Mutations in a minibinder against a Lactobacillales aldo/keto reductase

The surface that the binder covers on its target, an aldo/keto reductase family oxidoreductase from Lactobacillales, consists of a long loop, the helices on either side of it and neighbouring strands. The 69-residue binder meets it mainly with its first helix and third strand. All structures and binding effects here are model predictions, so experiments might show otherwise.

Target sequence: MTQQVEKSLQRLGTDYLDIFYIHYPDQDTPKAEVVGALQRLKEAGKIRAIGLSNFSLAQVKEANADGYVDVVEDEFSLLHQQNARDLMPYLKEQGISFVPYFPLASGLLTGKYDQATSFPADDIRSTMADFFEPRFGKICGALAVVRTIAASHGATVSQVVLAWYMQNPLITAVIPGAKQPDQVIQNAAALQLELTPSEYQTIEEAFAGFK

Starting binder sequence: SEANRRRVEAIKALAELRFAQNGYGDWEKVDEEEIRVGDGKYSVILYKLRRKDDPSDVEYAFILARLPN

A model of the two together, with the target as the first chain:
Amino acid sequence: MTQQVEKSLQRLGTDYLDIFYIHYPDQDTPKAEVVGALQRLKEAGKIRAIGLSNFSLAQVKEANADGYVDVVEDEFSLLHQQNARDLMPYLKEQGISFVPYFPLASGLLTGKYDQATSFPADDIRSTMADFFEPRFGKICGALAVVRTIAASHGATVSQVVLAWYMQNPLITAVIPGAKQPDQVIQNAAALQLELTPSEYQTIEEAFAGFK
Amino acid sequence: SEANRRRVEAIKALAELRFAQNGYGDWEKVDEEEIRVGDGKYSVILYKLRRKDDPSDVEYAFILARLPN
């Protein structure tokens, strides 16, 4: 286990030797033993943190038997809220950071698509369930609520969605992937947008069918 | 606080791994800055990245984090 982690770090290059290792679950290895080995590497200064991705709640609990798990990255967005039922509350209770992946649902939560939108057959979005009826129409309907709130703030739909995530107590951080300076400024502006409790609740209710 | 320091370190480590996996593996971090916003409720962790094979090529990445005390 430790040798495999060290070899993986060496393959990733010297500039990233301090980057923590996120382990996809291994059915053959007890999870607490894996995390215990990672904790020894962290104490030796070879990794900075211990992260998990794509673990079930039961697997996270097993991996966290000694309290060594630092961060979990897993799917969460307004359209895919299953992890808010049990995993994310457990992480909050344990002081484990949660970072969602796909927080903008492959662009759906930017508000740039509507029911007239179509994709070529070779586009990955032509196969994603979120773009198929009746689900897509329900998503567009919920986004109309977000669009109204965004207009009242002079903000984009993306900014309102990011603000909702940052005000969600179950979410520790979001990594929006902005690359150009103007995109960085636009995404950081979401932190200046404060949703009222009523606006937060209105968004939550509009997306309640996706829990 | 110690809990917030643990959170920031883990979030930064995860973000740096994701940057490398998402096309920035040939880039190096040349600077980082943490800016507290929203009366200290939030942090923007800003990364300046430079392409290893073209040092004039600079991009920025960031993390939006909520850091309760």
């Amino acid at each position: 286990m430790t040798q495999q982690v060290e070899k993986s770090l060496q393959r990733l290059g010297t500039d990233y030797l301090d980057i923590f290792y996120i382990h996809y679950p291994d059915q053959d290895t007890p999870k607490a033993e894996v995390v215990g080995a990672l904790q020894r590497l962290k104490e030796a200064g070879k990794i900075r943190a211990i992260g998990l991705s794509n673990f079930s709640l039961a697997q996270v609990k097993e991996a966290n038997a000694d309290g060594y798990v630092d961060v979990v990255e897993d799917e969460f967005s307004l359209l895919h809220q299953q992890n808010a039922r049990d995993l994310m509350p457990y992480l909050k209770e344990q002081g484990i950071s949660f970072v969602p992946y796909f927080p903008l649902a492959s662009g759906l939560l930017t508000g740039k698509y509507d029911q007239a939108t179509s994709f070529p057959a070779d586009d990955i979005r032509s196969t994603m369930a979120d773009f198929f009826e009746p689900r897509f129409g329900k998503i567009c309907g919920a986004l109309a609520v977000v669009r109204t709130i965004a207009a009242s703030h002079g903000a984009t739909v993306s900014q309102v969605v990011l603000a909702w995530y940052m005000q969600n107590p179950l979410i520790t951080a979001v990594i929006p992937g902005a690359k150009q300076p103007d995109q960085v400024i636009q995404n950081a502006a979401a932190l200046q947008l404060e949703l009222t409790p009523s606006e937060y609740q209105t968004i939550e209710e509009a997306f309640a069918g996706f829990k | 606080s110690e809990a917030n320091r643990r959170r920031v370190e883990a979030i930064k480590a995860l973000a740096e791994l994701r940057f490398a996996q998402n096309g920035y593996g040939d880039w190096e971090k040349v600077d980082e800055e943490e800016i507290r916003v929203g009366d200290g409720k939030y942090s923007v962790i800003l990364y300046k990245l430079r392409r290893k094979d073209d040092p004039s090529d600079v991009e920025y990445a960031f993390i939006l984090a909520r850091l309760p005390n």

Each mutant is made from, and compared with, the best design so far. Residues belong to the binder unless assigned to the target.

With Glu59Trp, in the third strand, the predicted interaction suffers. The indole rests against target Lys179, which the glutamate only grazed, but neighbouring Tyr60 loses its backbone hydrogen bond to that lysine and the first helix loses some packing. These losses may outweigh the new contact, and Glu59 stays.

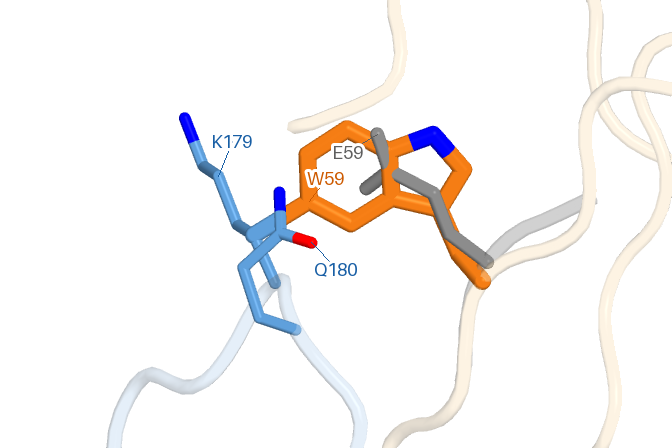
Glu59Trp beside target Lys179 and Gln180, with the old side chain in gray, the new one in orange and target residues in blue. Only one of the repeated predictions is pictured each time, with dashes for its possible hydrogen bonds; the description keeps to bonds found in a majority of the models.

There is reason to expect that Phe62Asn, in the same strand, makes binding stronger. The ring lay against target Pro176, Val184 and Asn187; the smaller amide still touches target Val184 and hydrogen bonds to its backbone. A compact polar group may let the strands settle better, since Val44, Glu59 and Leu64 all gain packing. The mutation is kept.

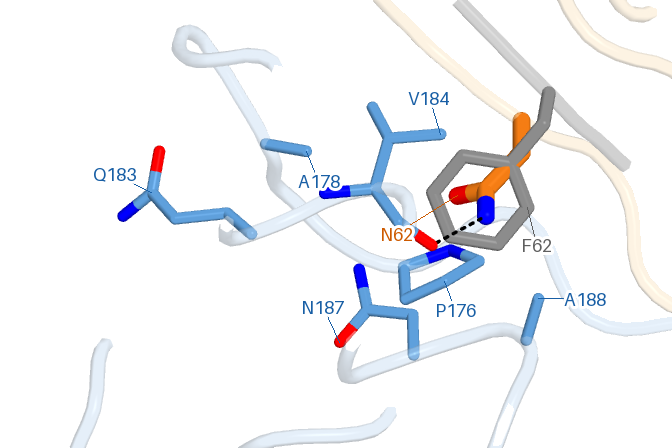
Phe62Asn with target Pro176, Val184 and Asn187.

The Tyr42Phe, Tyr60Phe and Ala65Ser mutant is predicted to engage the target less strongly than the best design so far. In the second strand, Phe42 preserves contact with target Met166 and Leu191, while in the third, Ser65 meets target Ala173. Position 60 loses contact with target Gln180 and its backbone bond to target Lys179, a plausible cost that is not isolated here. All three are dropped.

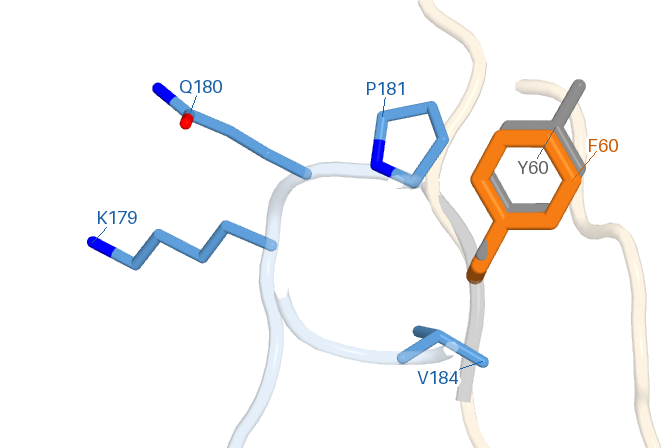
Tyr60Phe with target Lys179, Gln180 and Pro181.

Ala10Ile and Arg66Asp together hurt computed binding badly. Ile10 adds helix packing against target Ala49, Asp70 and Val71. In the third strand, however, Arg66 lay along target Met166 and Pro169 and hydrogen bonded to the backbone of target Asn168, Pro169 and Ile171. Aspartate, whose short side chain cannot donate such bonds, retains only the backbone pairing with target Thr172. This is the likelier cause, and neither mutation is kept.

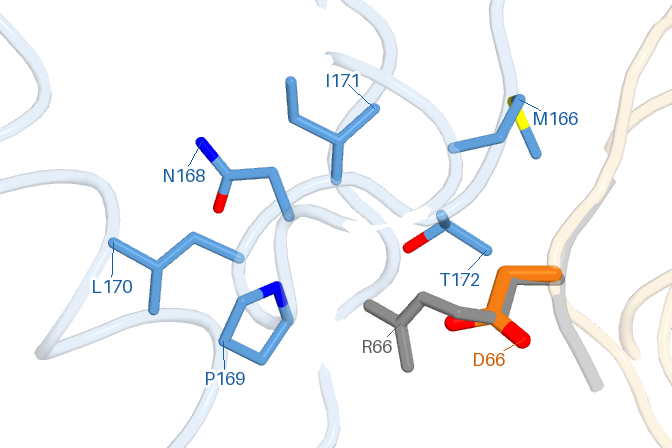
Arg66Asp with target Met166, Asn168, Pro169, Ile171 and Thr172.

The modelled interaction suffers with Leu64Phe. This third-strand side chain sits in a largely hydrophobic patch formed by target Met166, Pro176, Asn187 and Leu191. The ring trades packing on target Val174 for target Ala188, which Val44 no longer touches, possibly through crowding. The mutant is set aside.

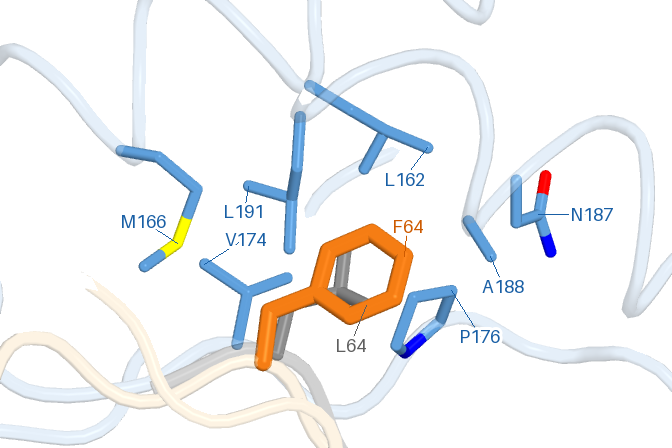
Leu64Phe with target Met166, Val174, Pro176, Ala188 and Leu191.

Combining Arg18Asp, Leu64Phe and Ala65Ile is expected to make binding stronger. The contacts do not explain why. Asp18, in the helix, replaces a salt bridge to target Glu73 with a normally unfavourable pairing of like charges, Phe64 packs as it did alone, and Ile65 skims the target much as alanine did. Arg7 does gain contact with target Thr172, although Ile11 loses it. All three mutations are carried forward.

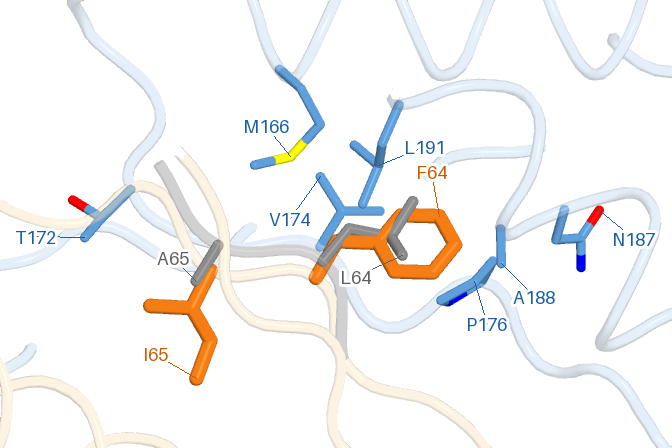
Leu64Phe and Ala65Ile with target Met166, Thr172, Pro176 and Leu191.

The Ile11Tyr mutant is predicted to engage the target far less strongly. From the helix, isoleucine touched target Ala173; tyrosine also reaches target Val99 and Thr172 and hydrogen bonds to target Ser97. Yet Ala13 and Leu14 each lose a contact, suggesting that the bulky ring disturbs how the helix sits. Ile11 stays.

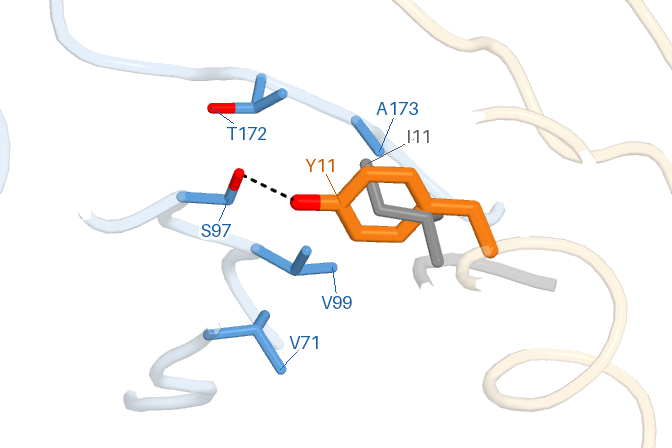
Ile11Tyr with target Ser97, Val99, Thr172 and Ala173.

Ala10Tyr, one residue away, neither helps nor hurts computed binding appreciably. Where alanine made little contact, tyrosine lies against target Ala49 and Val71 and hydrogen bonds to target Ser97. Binder Leu17 loses contact with target Ile19, perhaps offsetting the gain, and Ala10 is retained.

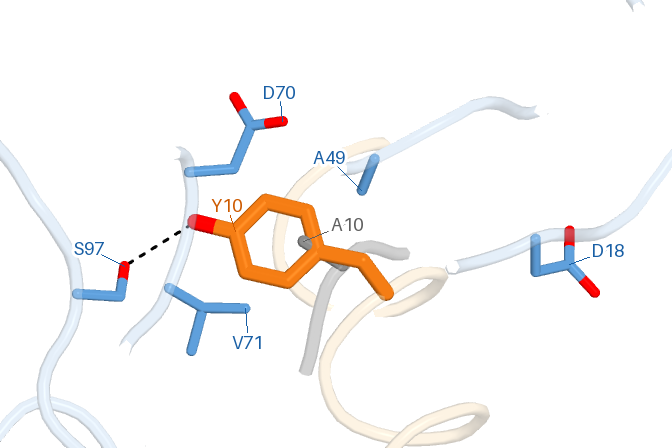
Ala10Tyr with target Ala49, Val71 and Ser97.

With Arg7Tyr and Ile11Ala, both in the helix, the predicted interaction suffers greatly. Tyr7 touches target Thr172 as arginine did, whereas Ala11 loses target Ala173 and finds no lasting partner. Taken with Ile11Tyr, this suggests that position 11 needs an intermediate size, though Tyr7 may contribute. Both are dropped.

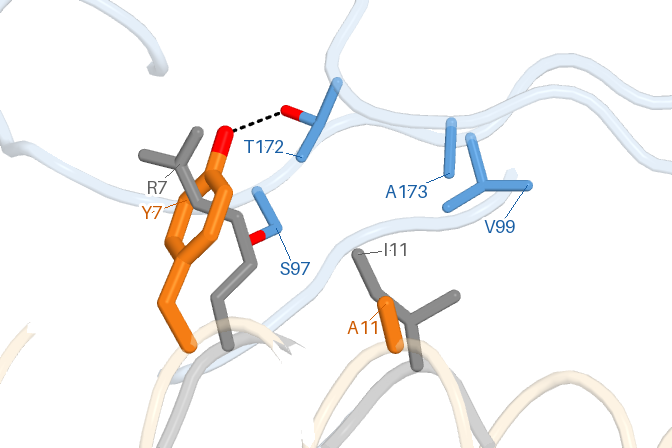
Arg7Tyr and Ile11Ala with target Ser97, Val99, Thr172 and Ala173.

There is reason to expect that Ile11Val, Phe64Leu and Ile65Ala make binding much weaker. Val11 still touches target Ala173, Leu64 occupies its former patch, and Ala65 remains peripheral, so the contacts offer little explanation. Because positions 64 and 65 revert while Asp18 remains, those three residues may depend on one another, or the shorter Val11 may be costly. The mutant is discarded.

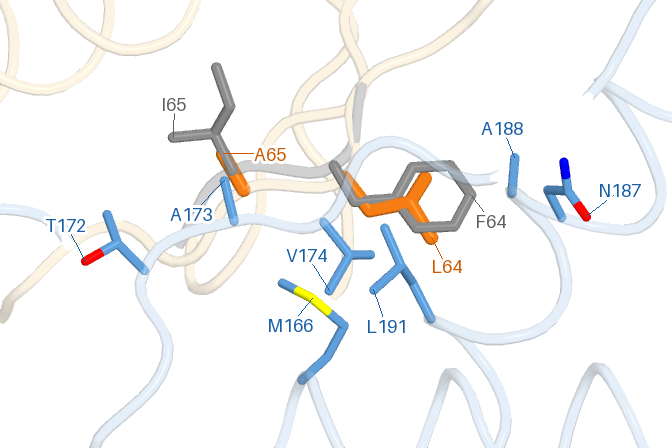
Phe64Leu and Ile65Ala with target Met166, Ala173, Val174 and Leu191.

The Tyr60Glu mutant is predicted to engage the target about as strongly as the best design so far. Glutamate preserves the backbone bond to target Lys179 and the contact with target Pro181, and it touches target Val184 as Leu46 ceases to. An aromatic ring therefore seems dispensable here, but Tyr60 stays.

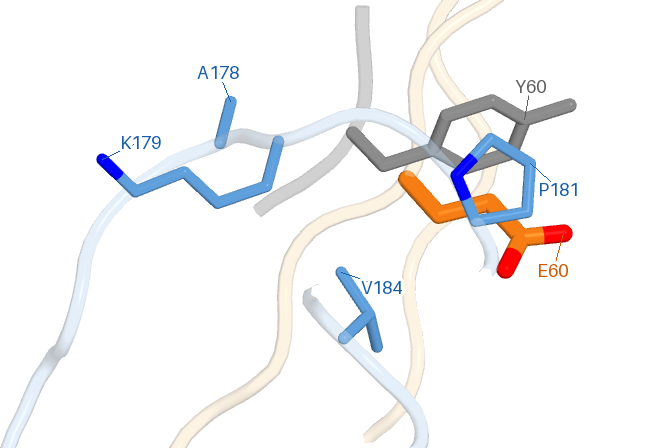
Tyr60Glu with target Lys179, Pro181 and Val184.

Asn62Tyr with Ile65Lys hurts modelled binding severely. Tyr62 exchanges the hydrogen bond to the backbone of target Val184 for one to target Asn187 and spreads over target Pro176 and Ala178, while Lys65 brings a charged side chain against nonpolar target Ala173. The binder shifts on the target, and Phe19 and Arg66 lose packing. Either larger residue could be responsible, and neither is kept.

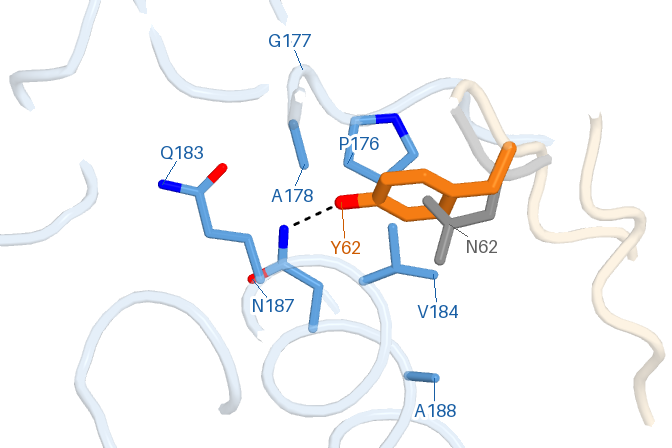
Asn62Tyr with target Pro176, Ala178, Val184 and Asn187.

The computed interaction suffers with Arg7Pro and Tyr60Arg. Proline, generally a poor helix residue, gives up the contact with target Thr172. Arg60 loses both the packing on target Pro181 and the backbone bond to target Lys179, whose positive charge may repel it. The effects cannot be separated, and both mutations are dropped.

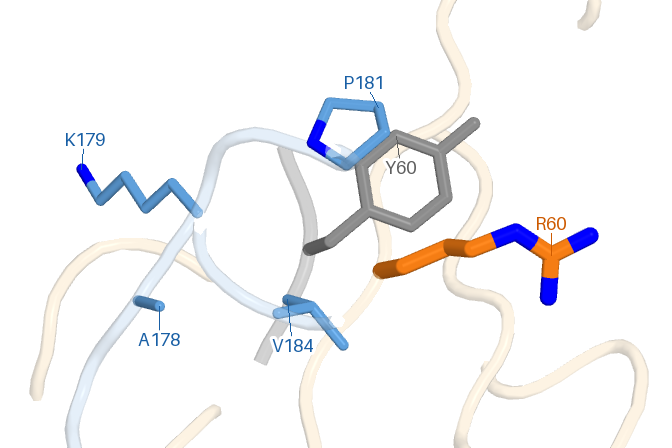
Tyr60Arg with target Ala178, Lys179 and Pro181.

Tyr42Val and Glu59Asp are expected to make binding stronger. Val42 loses a hydrogen bond to the backbone of target Met166 but still touches that residue and target Leu191, which Ile35 now also reaches. Asp59 adds a salt bridge to target Lys179, against which glutamate only rested, and the backbone bond of Tyr60 moves to target Ala178. Charge pairing and closer hydrophobic packing may both contribute, and the pair is kept.

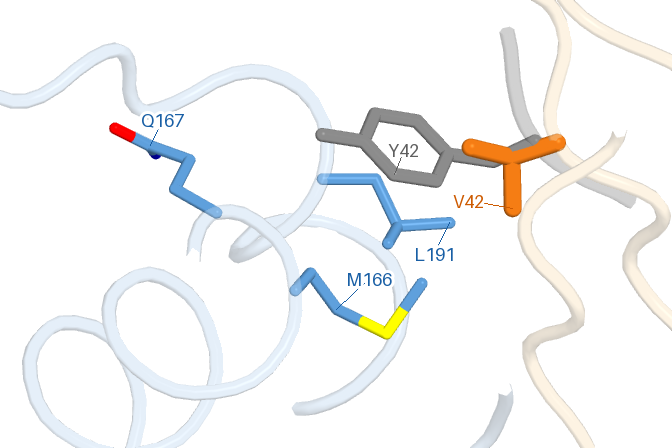
Tyr42Val with target Met166, Gln167 and Leu191.

The Ile65Met mutant is predicted to engage the target less strongly. Ile65 now sits against target Ala173, which methionine only brushes. Arg7, Ile11 and Ile35 also lose contacts, although Ala15 and Phe19 gain target Ile175. The branched isoleucine may support the strand better than flexible methionine, and it stays.

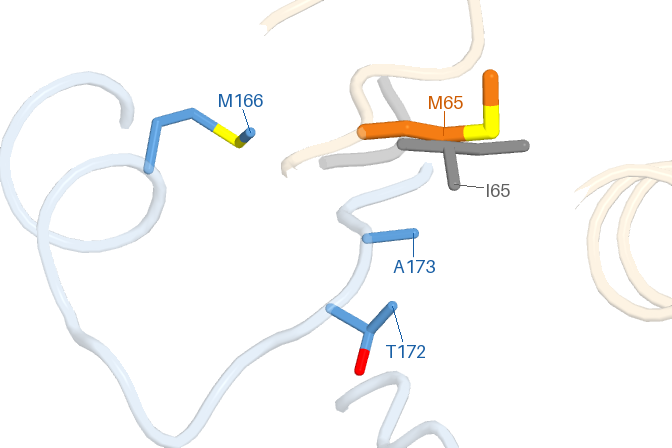
Ile65Met with target Met166, Thr172 and Ala173.

Leu17Ala and Gln21His, in the helix, leave computed binding about the same. Binder position 17 loses its contact with the target's own Leu17, and position 21 has no persistent partner before or after. This end of the helix appears to contribute little through these side chains, and neither mutation is adopted.

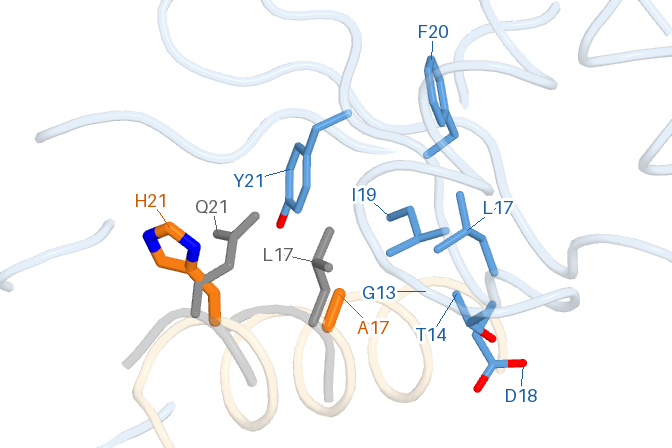
Leu17Ala and Gln21His with target Leu17, Asp18 and Ile19.

The best design overall carries Arg18Asp, Tyr42Val, Glu59Asp, Phe62Asn, Leu64Phe and Ala65Ile. It is predicted to bind far better than the starting design, and its interface is modelled with confidence.

Final binder sequence: SEANRRRVEAIKALAELDFAQNGYGDWEKVDEEEIRVGDGKVSVILYKLRRKDDPSDVDYANIFIRLPN

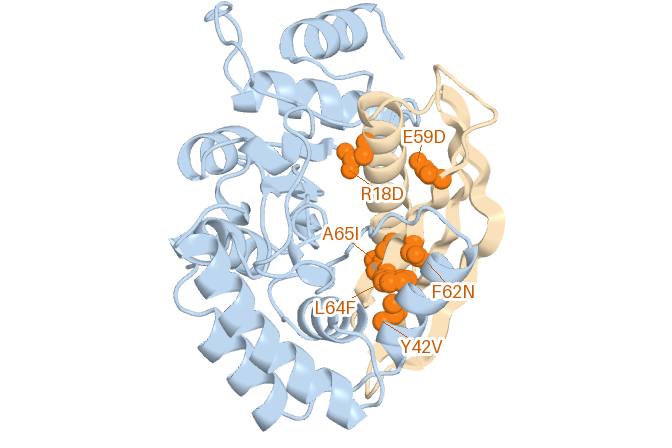
The final complex, with the target in pale blue, the binder in pale orange and side chains that differ from the start as orange spheres.

The predictions favor a binder whose third strand pairs with the target's long loop, through backbone bonds from positions 60, 62, 64 and 66 to target Ala178, Pro176, Val174 and Thr172, respectively. Along this strand they favor aspartate at 59 beside target Lys179, tyrosine or glutamate at 60, a compact amide at 62, isoleucine at 65, and arginine at 66 to reach the loop's backbone. Hydrophobic residues at 35, 42 and 64 cover the patch around target Leu191, and a medium-sized isoleucine at 11 seats the helix against target Val99 and Ala173. Several of these preferences rest on combined mutations; in particular, Phe64 is favored only alongside Asp18 and Ile65. Positions 10, 17 and 21 appear more tolerant. The predictions argue against large rings at 11, 59 and 62 and methionine at 65 and, less directly, against shrinking 11, losing the backbone bond at 60 or placing an acid at 66.